# Editing a minibinder against an Azospirillum protein

The target is a putative transcriptional regulator from an unclassified Azospirillum, and the binder is a 63-residue minibinder. All structures and binding effects here come from a prediction model, not from laboratory measurements.

Target sequence: MVLSEKEMIDRGVDLVRLLVRHGMGLSKAHAVLNRIKAGEEVPVELPHVGDRAELLANLRDLKVDASIRGLPPVPDAKAVRERQGLTQQEFALKYALELATVRNWEQDRTRLSSSARILLCAIDTYPEMMQKLVEIGATDR

Starting design: SNLSASERAEEITPRNLLLLAAYFERRGKKVTAEELRLRAEAGANDDREFVVVAKPGVASSNQ

Predicted complex (target, then binder):
């Protein structure tokens, strides 16, 4: 849908109010508006658990495209490794990880950090890219 | 080193997120890169959800 310039200005004020209502500081909310007007996609954190559906509905009413980006489901590190046909030692070597790290990831899924979840999902989705990426990081030592 | 394997894994993982963010930035995946940088900065227990907001139609051009 194409909005007139006046409609975009009016919806911009309403967007700032909506973001402030959900706990965002006014300066930050204004910055988000300016980035959207400049054509950027802007990630904004949800300030309160339980307000997600209301925020999304109100964004939809303002004709702001919105999508949720959260952490992936906690991956099964053993399954990720076994899909590649690798032992723990081979997996650790391939991705420049300590063997103990691989073992810890497989032992207790509830203790995976957000960074570990994202890294494991990247390894599962893009194994060759991740191998090359971590090799570059390892040789910088 | 006196760091446990778990502590070393946490330290390495945020660094790898920054490398991955740089990779996606070069590929034009700017939202993914920004998210990865935000999570790397926040540390081990950043389980935040983000709402990605844009003008209508922008997301299709930012693949």
């Amino acid at each position: 849908m194409v909005l007139s310039e006046k409609e975009m200005i009016d919806r911009g004020v309403d967007l700032v109010r909506l973001l402030v209502r959900h706990g965002m500081g006014l300066s930050k909310a204004h910055a988000v508006l300016n980035r959207i007007k400049a054509g950027e996609e802007v990630p904004v954190e949800l300030p309160h658990v339980g307000d997600r559906a209301e925020l999304l509905a109100n964004l939809r009413d303002l004709k702001v495209d919105a999508s949720i980006r959260g952490l992936p489901p906690v991956p099964d590190a053993k399954a990720v490794r076994e899909r590649q046909g690798l032992t723990q030692q081979e997996f650790a070597l391939k991705y420049a990880l300590e063997l103990a790290t691989v073992r810890n990831w497989e032992q207790d899924r509830t203790r995976l950090s957000s960074s570990a979840r994202i890294l494991l999902c990247a390894i599962d989705t893009y194994p060759e890219m991740m191998q090359k990426l971590v090799e570059i990081g390892a040789t910088d030592r | 080193s006196n760091l446990s394997a778990s502590e070393r894994a946490e330290e390495i993982t945020p660094r790898n997120l920054l490398l991955l963010a740089a990779y996606f930035e070069r590929r034009g995946k700017k939202v993914t890169a920004e998210e990865l940088r935000l999570r790397a900065e926040a540390g081990a227990n950043d389980d935040r959800e983000f709402v990605v907001v844009a003008k209508p139609g922008v997301a299709s051009s930012n693949q």

The binder meets the target with two helices and a strand. Its first helix lays Thr13, Asn16, Leu17 and Leu20 along a surface formed by target Ser115, Ile118, Leu119 and Met129. In its second helix, Glu34 and Glu35 form salt bridges with target Arg35 and Arg69, respectively. Its strand, Arg48 to Ala54, makes backbone hydrogen bonds with two target segments, Val42 to Leu46 and Asp65 to Arg69.

Each trial edits the best design so far and is compared with it.

## Trial 1: V31N/R48Y

V31N/R48Y brings a large predicted loss and is dropped. Binder Val31 originally touches target Glu41, while binder Arg48 forms a salt bridge with target Glu45. Tyrosine cannot supply that charge, which may matter, but the variant cannot be placed reliably, so its contacts are unknown.

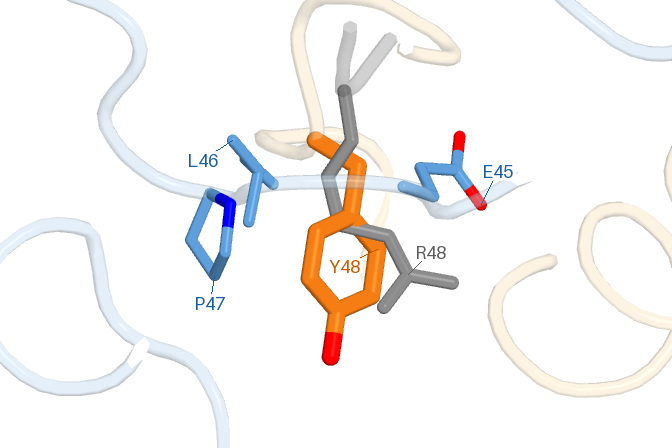
R48Y is shown near target Glu45 and Pro47, with the old side chain gray, the new one orange and target residues blue. Throughout, dashed lines are the polar contacts of just the one model drawn; the discussion ignores those that don't recur across predictions.

## Trial 2: E35G/D46N

The calculation disfavors E35G/D46N, so the starting design stays. Glycine removes the side chain that pairs with target Arg69 and may loosen the binder's second helix. Before editing, binder Asp46 only grazes target Ser114. The variant's placement is too uncertain to test any explanation.

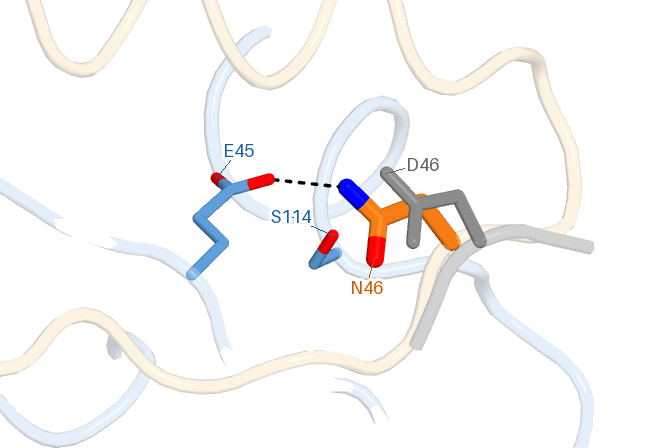
D46N is shown with target Glu45 and Ser114.

## Trial 3: E35Y/E49D

E35Y/E49D is predicted to bind better, and both edits carry forward. Binder Tyr35 gives up the salt bridge to target Arg69 but still lies against it, reaches target Ile118 and hydrogen-bonds to the backbone of target Gly70. The shorter Asp49 retains the binder's backbone bond to target Leu46 and salt bridge to Arg52, adding contact with Val49. Broader packing may outweigh the lost charge pair, though neither edit is tested alone.

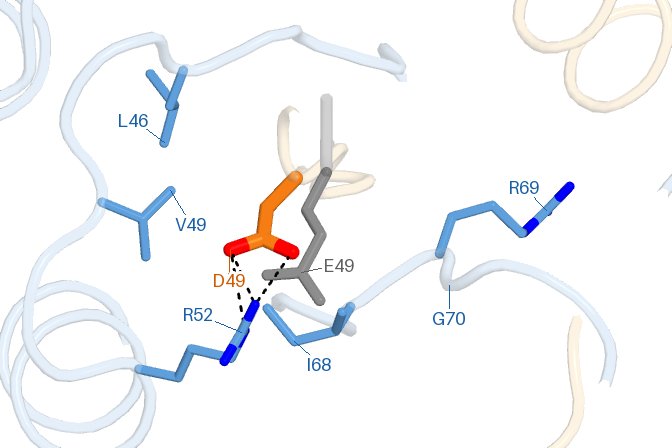
E49D appears beside target Leu46, Val49 and Arg52.

## Trial 4: A5R/L38P

The predicted effect of A5R/L38P is strongly negative, and neither edit is kept. Binder Ala5 has no steady partner, whereas Leu38 rests on target Pro43. No dependable complex emerges, but proline lacks the backbone hydrogen a helix needs and plausibly distorts the second helix.

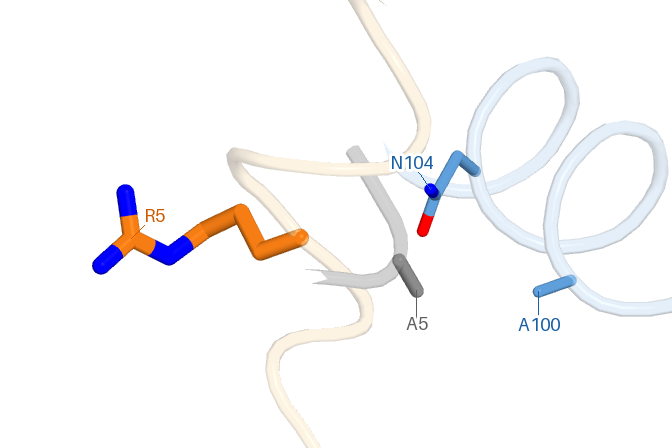
A5R, overlaid on the earlier pose, is shown with target Ala100 and Asn104.

## Trial 5: D46E/V51I

D46E/V51I leaves predicted binding about the same and is not adopted. Binder Ile51 keeps the backbone bond to target Val44 and adds hydrophobic contact with Val44, Leu46 and Ile68. Meanwhile, binder Glu46 loses the hydrogen bonds that Asp46 now makes to target Ser114. The two effects may cancel.

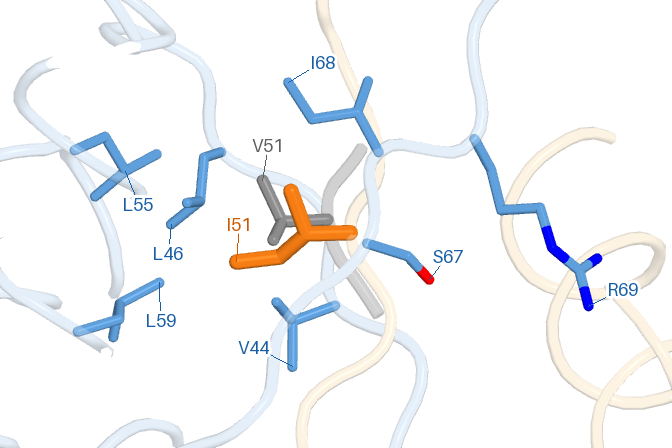
V51I sits among target Val44, Leu46 and Ile68.

## Trial 6: D49N/V53A

The calculation is essentially neutral on D49N/V53A, which is set aside. Binder Asn49 replaces the salt bridge to target Arg52 with a hydrogen bond. Binder Ala53 loses valine's packing against target Ile36, Val42 and Val64. Both positions keep their backbone pairing, which may explain the tolerance.

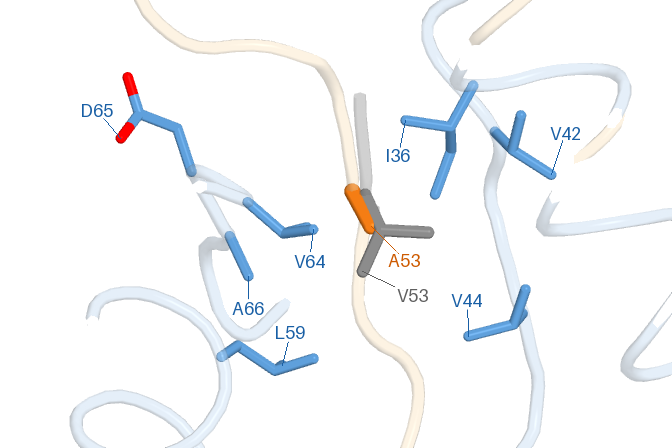
V53A is shown with target Ile36, Val42 and Val64.

## Trial 7: R26H/L36E

R26H/L36E is predicted to bind far worse and is discarded. Binder Arg26 only brushes target Leu133, but binder Leu36 lies against target Ile118. A carboxylate would suit that hydrophobic neighbor poorly, although there is no trustworthy model of the new interface.

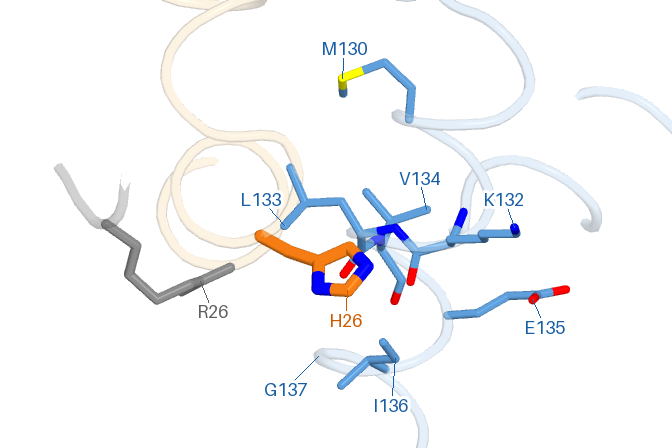
R26H, overlaid on the earlier pose, appears near target Leu133 and Val134.

## Trial 8: L36K/V51G

L36K/V51G is strongly disfavored by the calculation and is not kept. Again the variant has no reliable placement. Both charges tried at binder position 36 accompany losses, suggesting that target Ile118 prefers a nonpolar partner. However, flexible Gly51 could also weaken the binder strand where it pairs with target Val44.

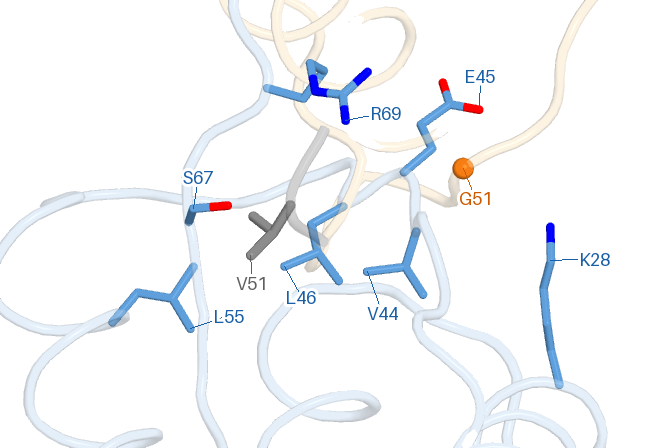
V51G, overlaid on the earlier pose, is shown with target Val44 and Leu46.

## Trial 9: N16H/R48L

N16H/R48L gives a predicted gain and becomes the best design so far. Where binder Asn16 touches target Leu119, the larger histidine ring also reaches target Leu97 and Val134 and hydrogen-bonds to the backbone of Tyr95. Binder Leu48 stays against target Glu45 without the salt bridge, while binder Asp47 and Asp49 gain hydrogen bonds to target His48. Either region could account for the gain.

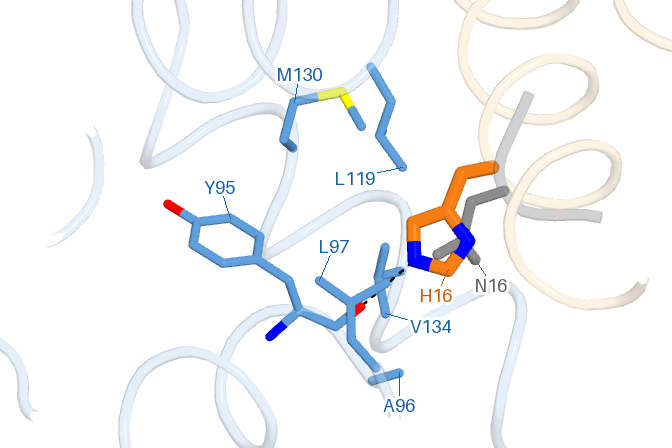
N16H is surrounded by target Tyr95, Leu97, Leu119 and Val134.

## Trial 10: L48K/A54I

For L48K/A54I the predicted effect is negative, so both edits are dropped. Binder Lys48 touches target Glu45 without restoring a salt bridge. Binder Ala54 pairs with target Asp65, but Ile54 pairs with target Val42, previously the partner of binder Val53. Binder Asp49 also loses its backbone bond to target Leu46, suggesting that the strand slips out of register.

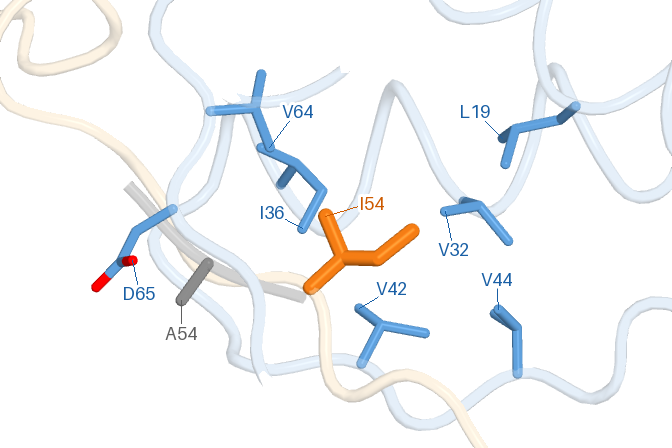
A54I is shown with target Ile36, Val42 and Asp65, with the old binder overlaid on the new pose.

## Trial 11: L17A/A59V

A large predicted loss follows L17A/A59V, which is rejected. Binder Leu17 covers target Ser115 and Ile118, whereas alanine makes no lasting contact. Binder position 59 merely trades a glancing contact with target Glu41 for one with Lys63. Lost packing on the first helix seems the likelier cause.

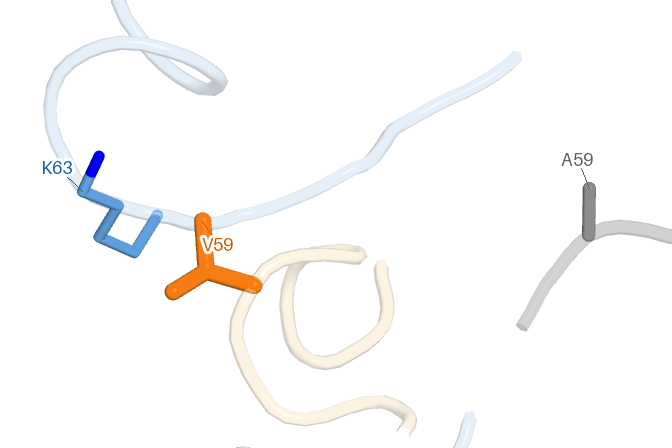
A59V is shown near target Lys63, with the old binder overlaid on the new pose.

## Trial 12: L38R/G57N

The calculation strongly disfavors L38R/G57N, and neither edit stays. Binder Leu38 rests on target Pro43 and Val44. Arginine instead bonds to the Pro43 backbone and brings its positive charge near target Arg35, probably causing repulsion. Binder Asn57 also loses glycine's backbone hydrogen bond to target Asp65.

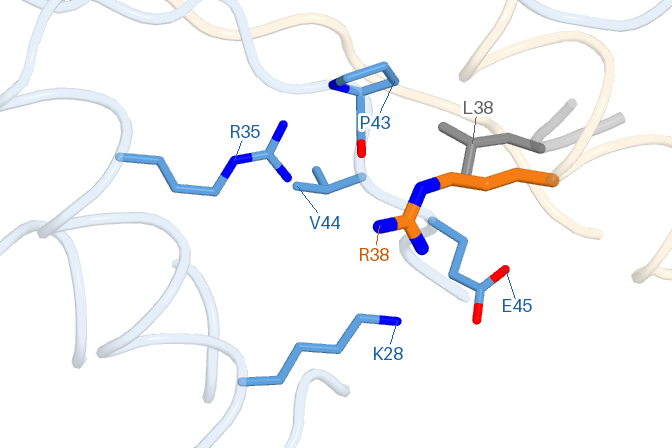
L38R appears beside target Arg35, Pro43 and Val44.

## Trial 13: L17I/Y35E

L17I/Y35E is predicted to bind worse and is not retained. Binder Glu35 recovers its salt bridge to target Arg69, and Ile17 exchanges target Ser115 for Leu119 while keeping Ile118. The binder shifts, however, losing backbone bonds to target Leu46 and His48. Restoring a charge pair apparently does not make up for that rearrangement.

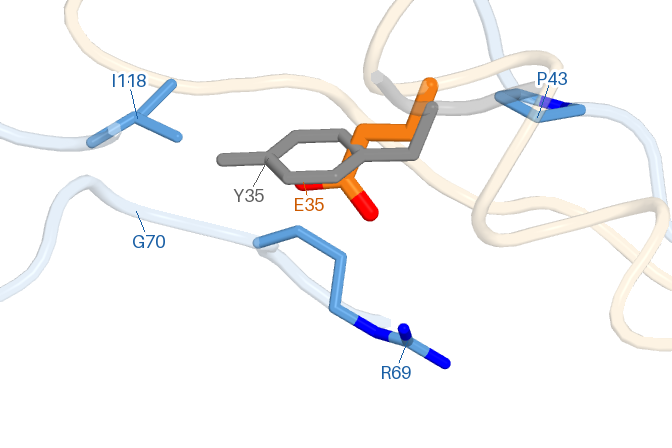
Y35E is shown with target Arg69, Gly70 and Ile118.

## Trial 14: A9R/L38M

A9R/L38M has a strongly negative predicted effect and is discarded. Binder Ala9 fits against target Thr101, while Arg9 finds no steady partner, perhaps because it is too bulky. Binder Met38 keeps leucine's contacts and adds target Glu45, so its contacts do not explain the loss. Elsewhere, hydrogen bonds to target His48 disappear.

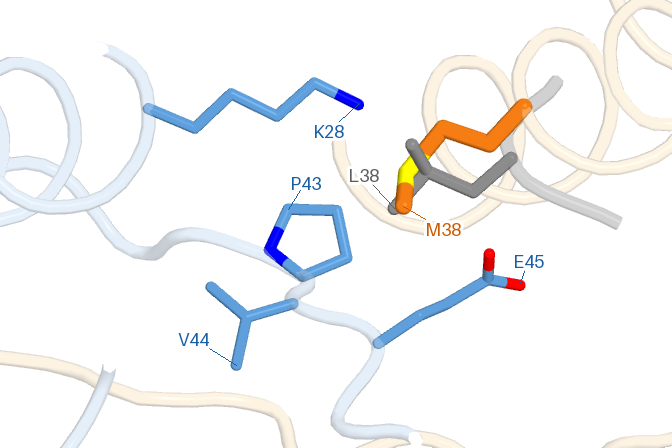
L38M lies alongside target Pro43, Val44 and Glu45.

## Trial 15: T13V/P14A

T13V/P14A is favored by the calculation, and both edits carry forward. Valine replaces the hydroxyl of binder Thr13 with a methyl group, keeping contact with target Ser115 and Leu119 and adding Trp105 and Ala116. That seems to suit this largely nonpolar patch. Binder position 14 has no steady target contact before or after, but removing proline may stabilize the helix.

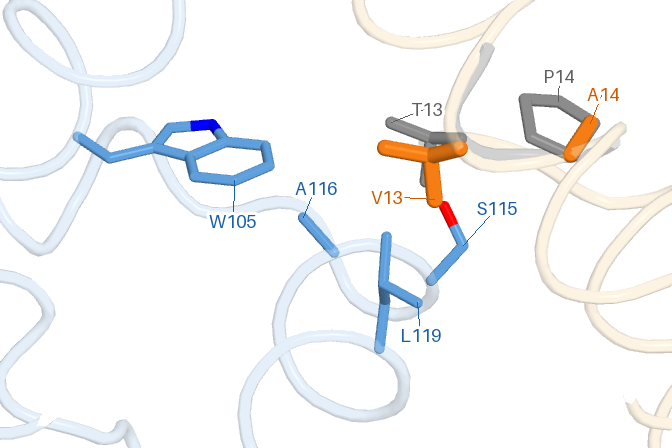
T13V/P14A is shown with target Trp105, Ser115, Ala116 and Leu119.

## Trial 16: L19N/R39M

Predicted binding is essentially unchanged by L19N/R39M, so the best design so far stands. Binder Asn19 largely loses leucine's contact with target Val134 and Gly137. Binder Met39 meets target Ser114 instead of Leu71 and Ile118. A new hydrogen bond from binder Ser60 to target Glu41 may compensate, but the contacts offer no clear explanation.

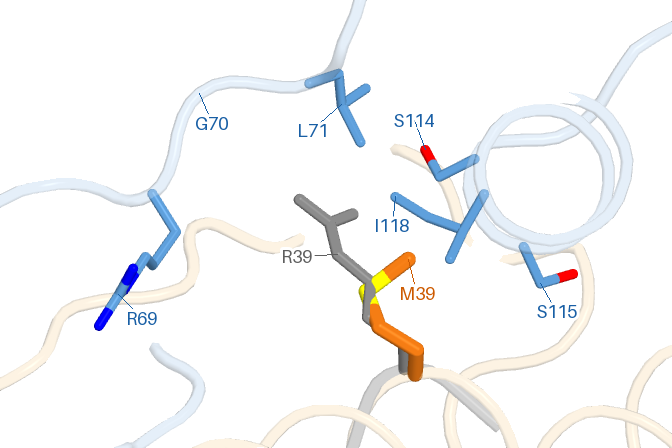
R39M is shown with target Leu71, Ser114 and Ile118.

## The final design

The overall best comes from trial 15 and carries T13V/P14A/N16H/E35Y/R48L/E49D. It is predicted to bind far better than the starting design, with a confidently modelled interface.

Final sequence: SNLSASERAEEIVARHLLLLAAYFERRGKKVTAEYLRLRAEAGANDDLDFVVVAKPGVASSNQ

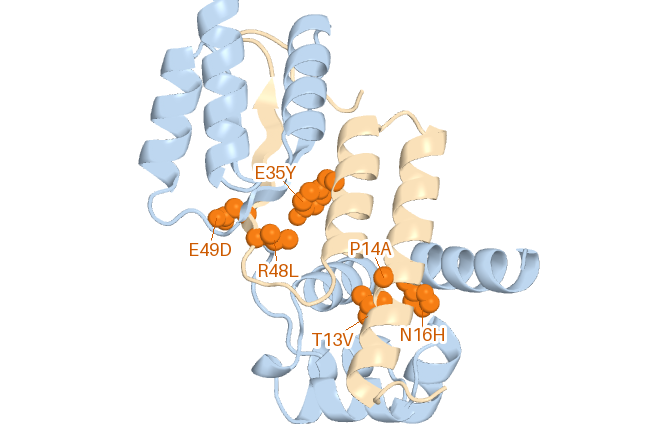
The final complex shows the target in pale blue and the binder in pale orange, with side chains that differ from the start as orange spheres.

## What this target wants from a binder

Because edits come in pairs, preferences at single positions remain inferences.

On the binder's first helix, the predictions favor small Ala9 against target Thr101, nonpolar Val13 and Leu17 over target Trp105, Ile118 and Leu119, and helix-friendly Ala14. Binder His16 combines packing with hydrogen bonds to the target backbone.

On the second helix, they favor aromatic Tyr35 against target Arg69 and leucines at binder positions 36 and 38. Acidic binder Glu34, never edited, complements target Arg35.

Along the binder strand, they favor preserving the backbone pairing, with Ala54 small and Asp49 offering a polar group to target His48 and Arg52. Binder positions 19, 39 and 53 appear more forgiving, and salt bridges from positions 35 and 48 seem dispensable.

The predictions argue against proline within the binder's helices, charge at position 36, a positive group near target Arg35, trimming binder Leu17, and edits that pull the strand out of register.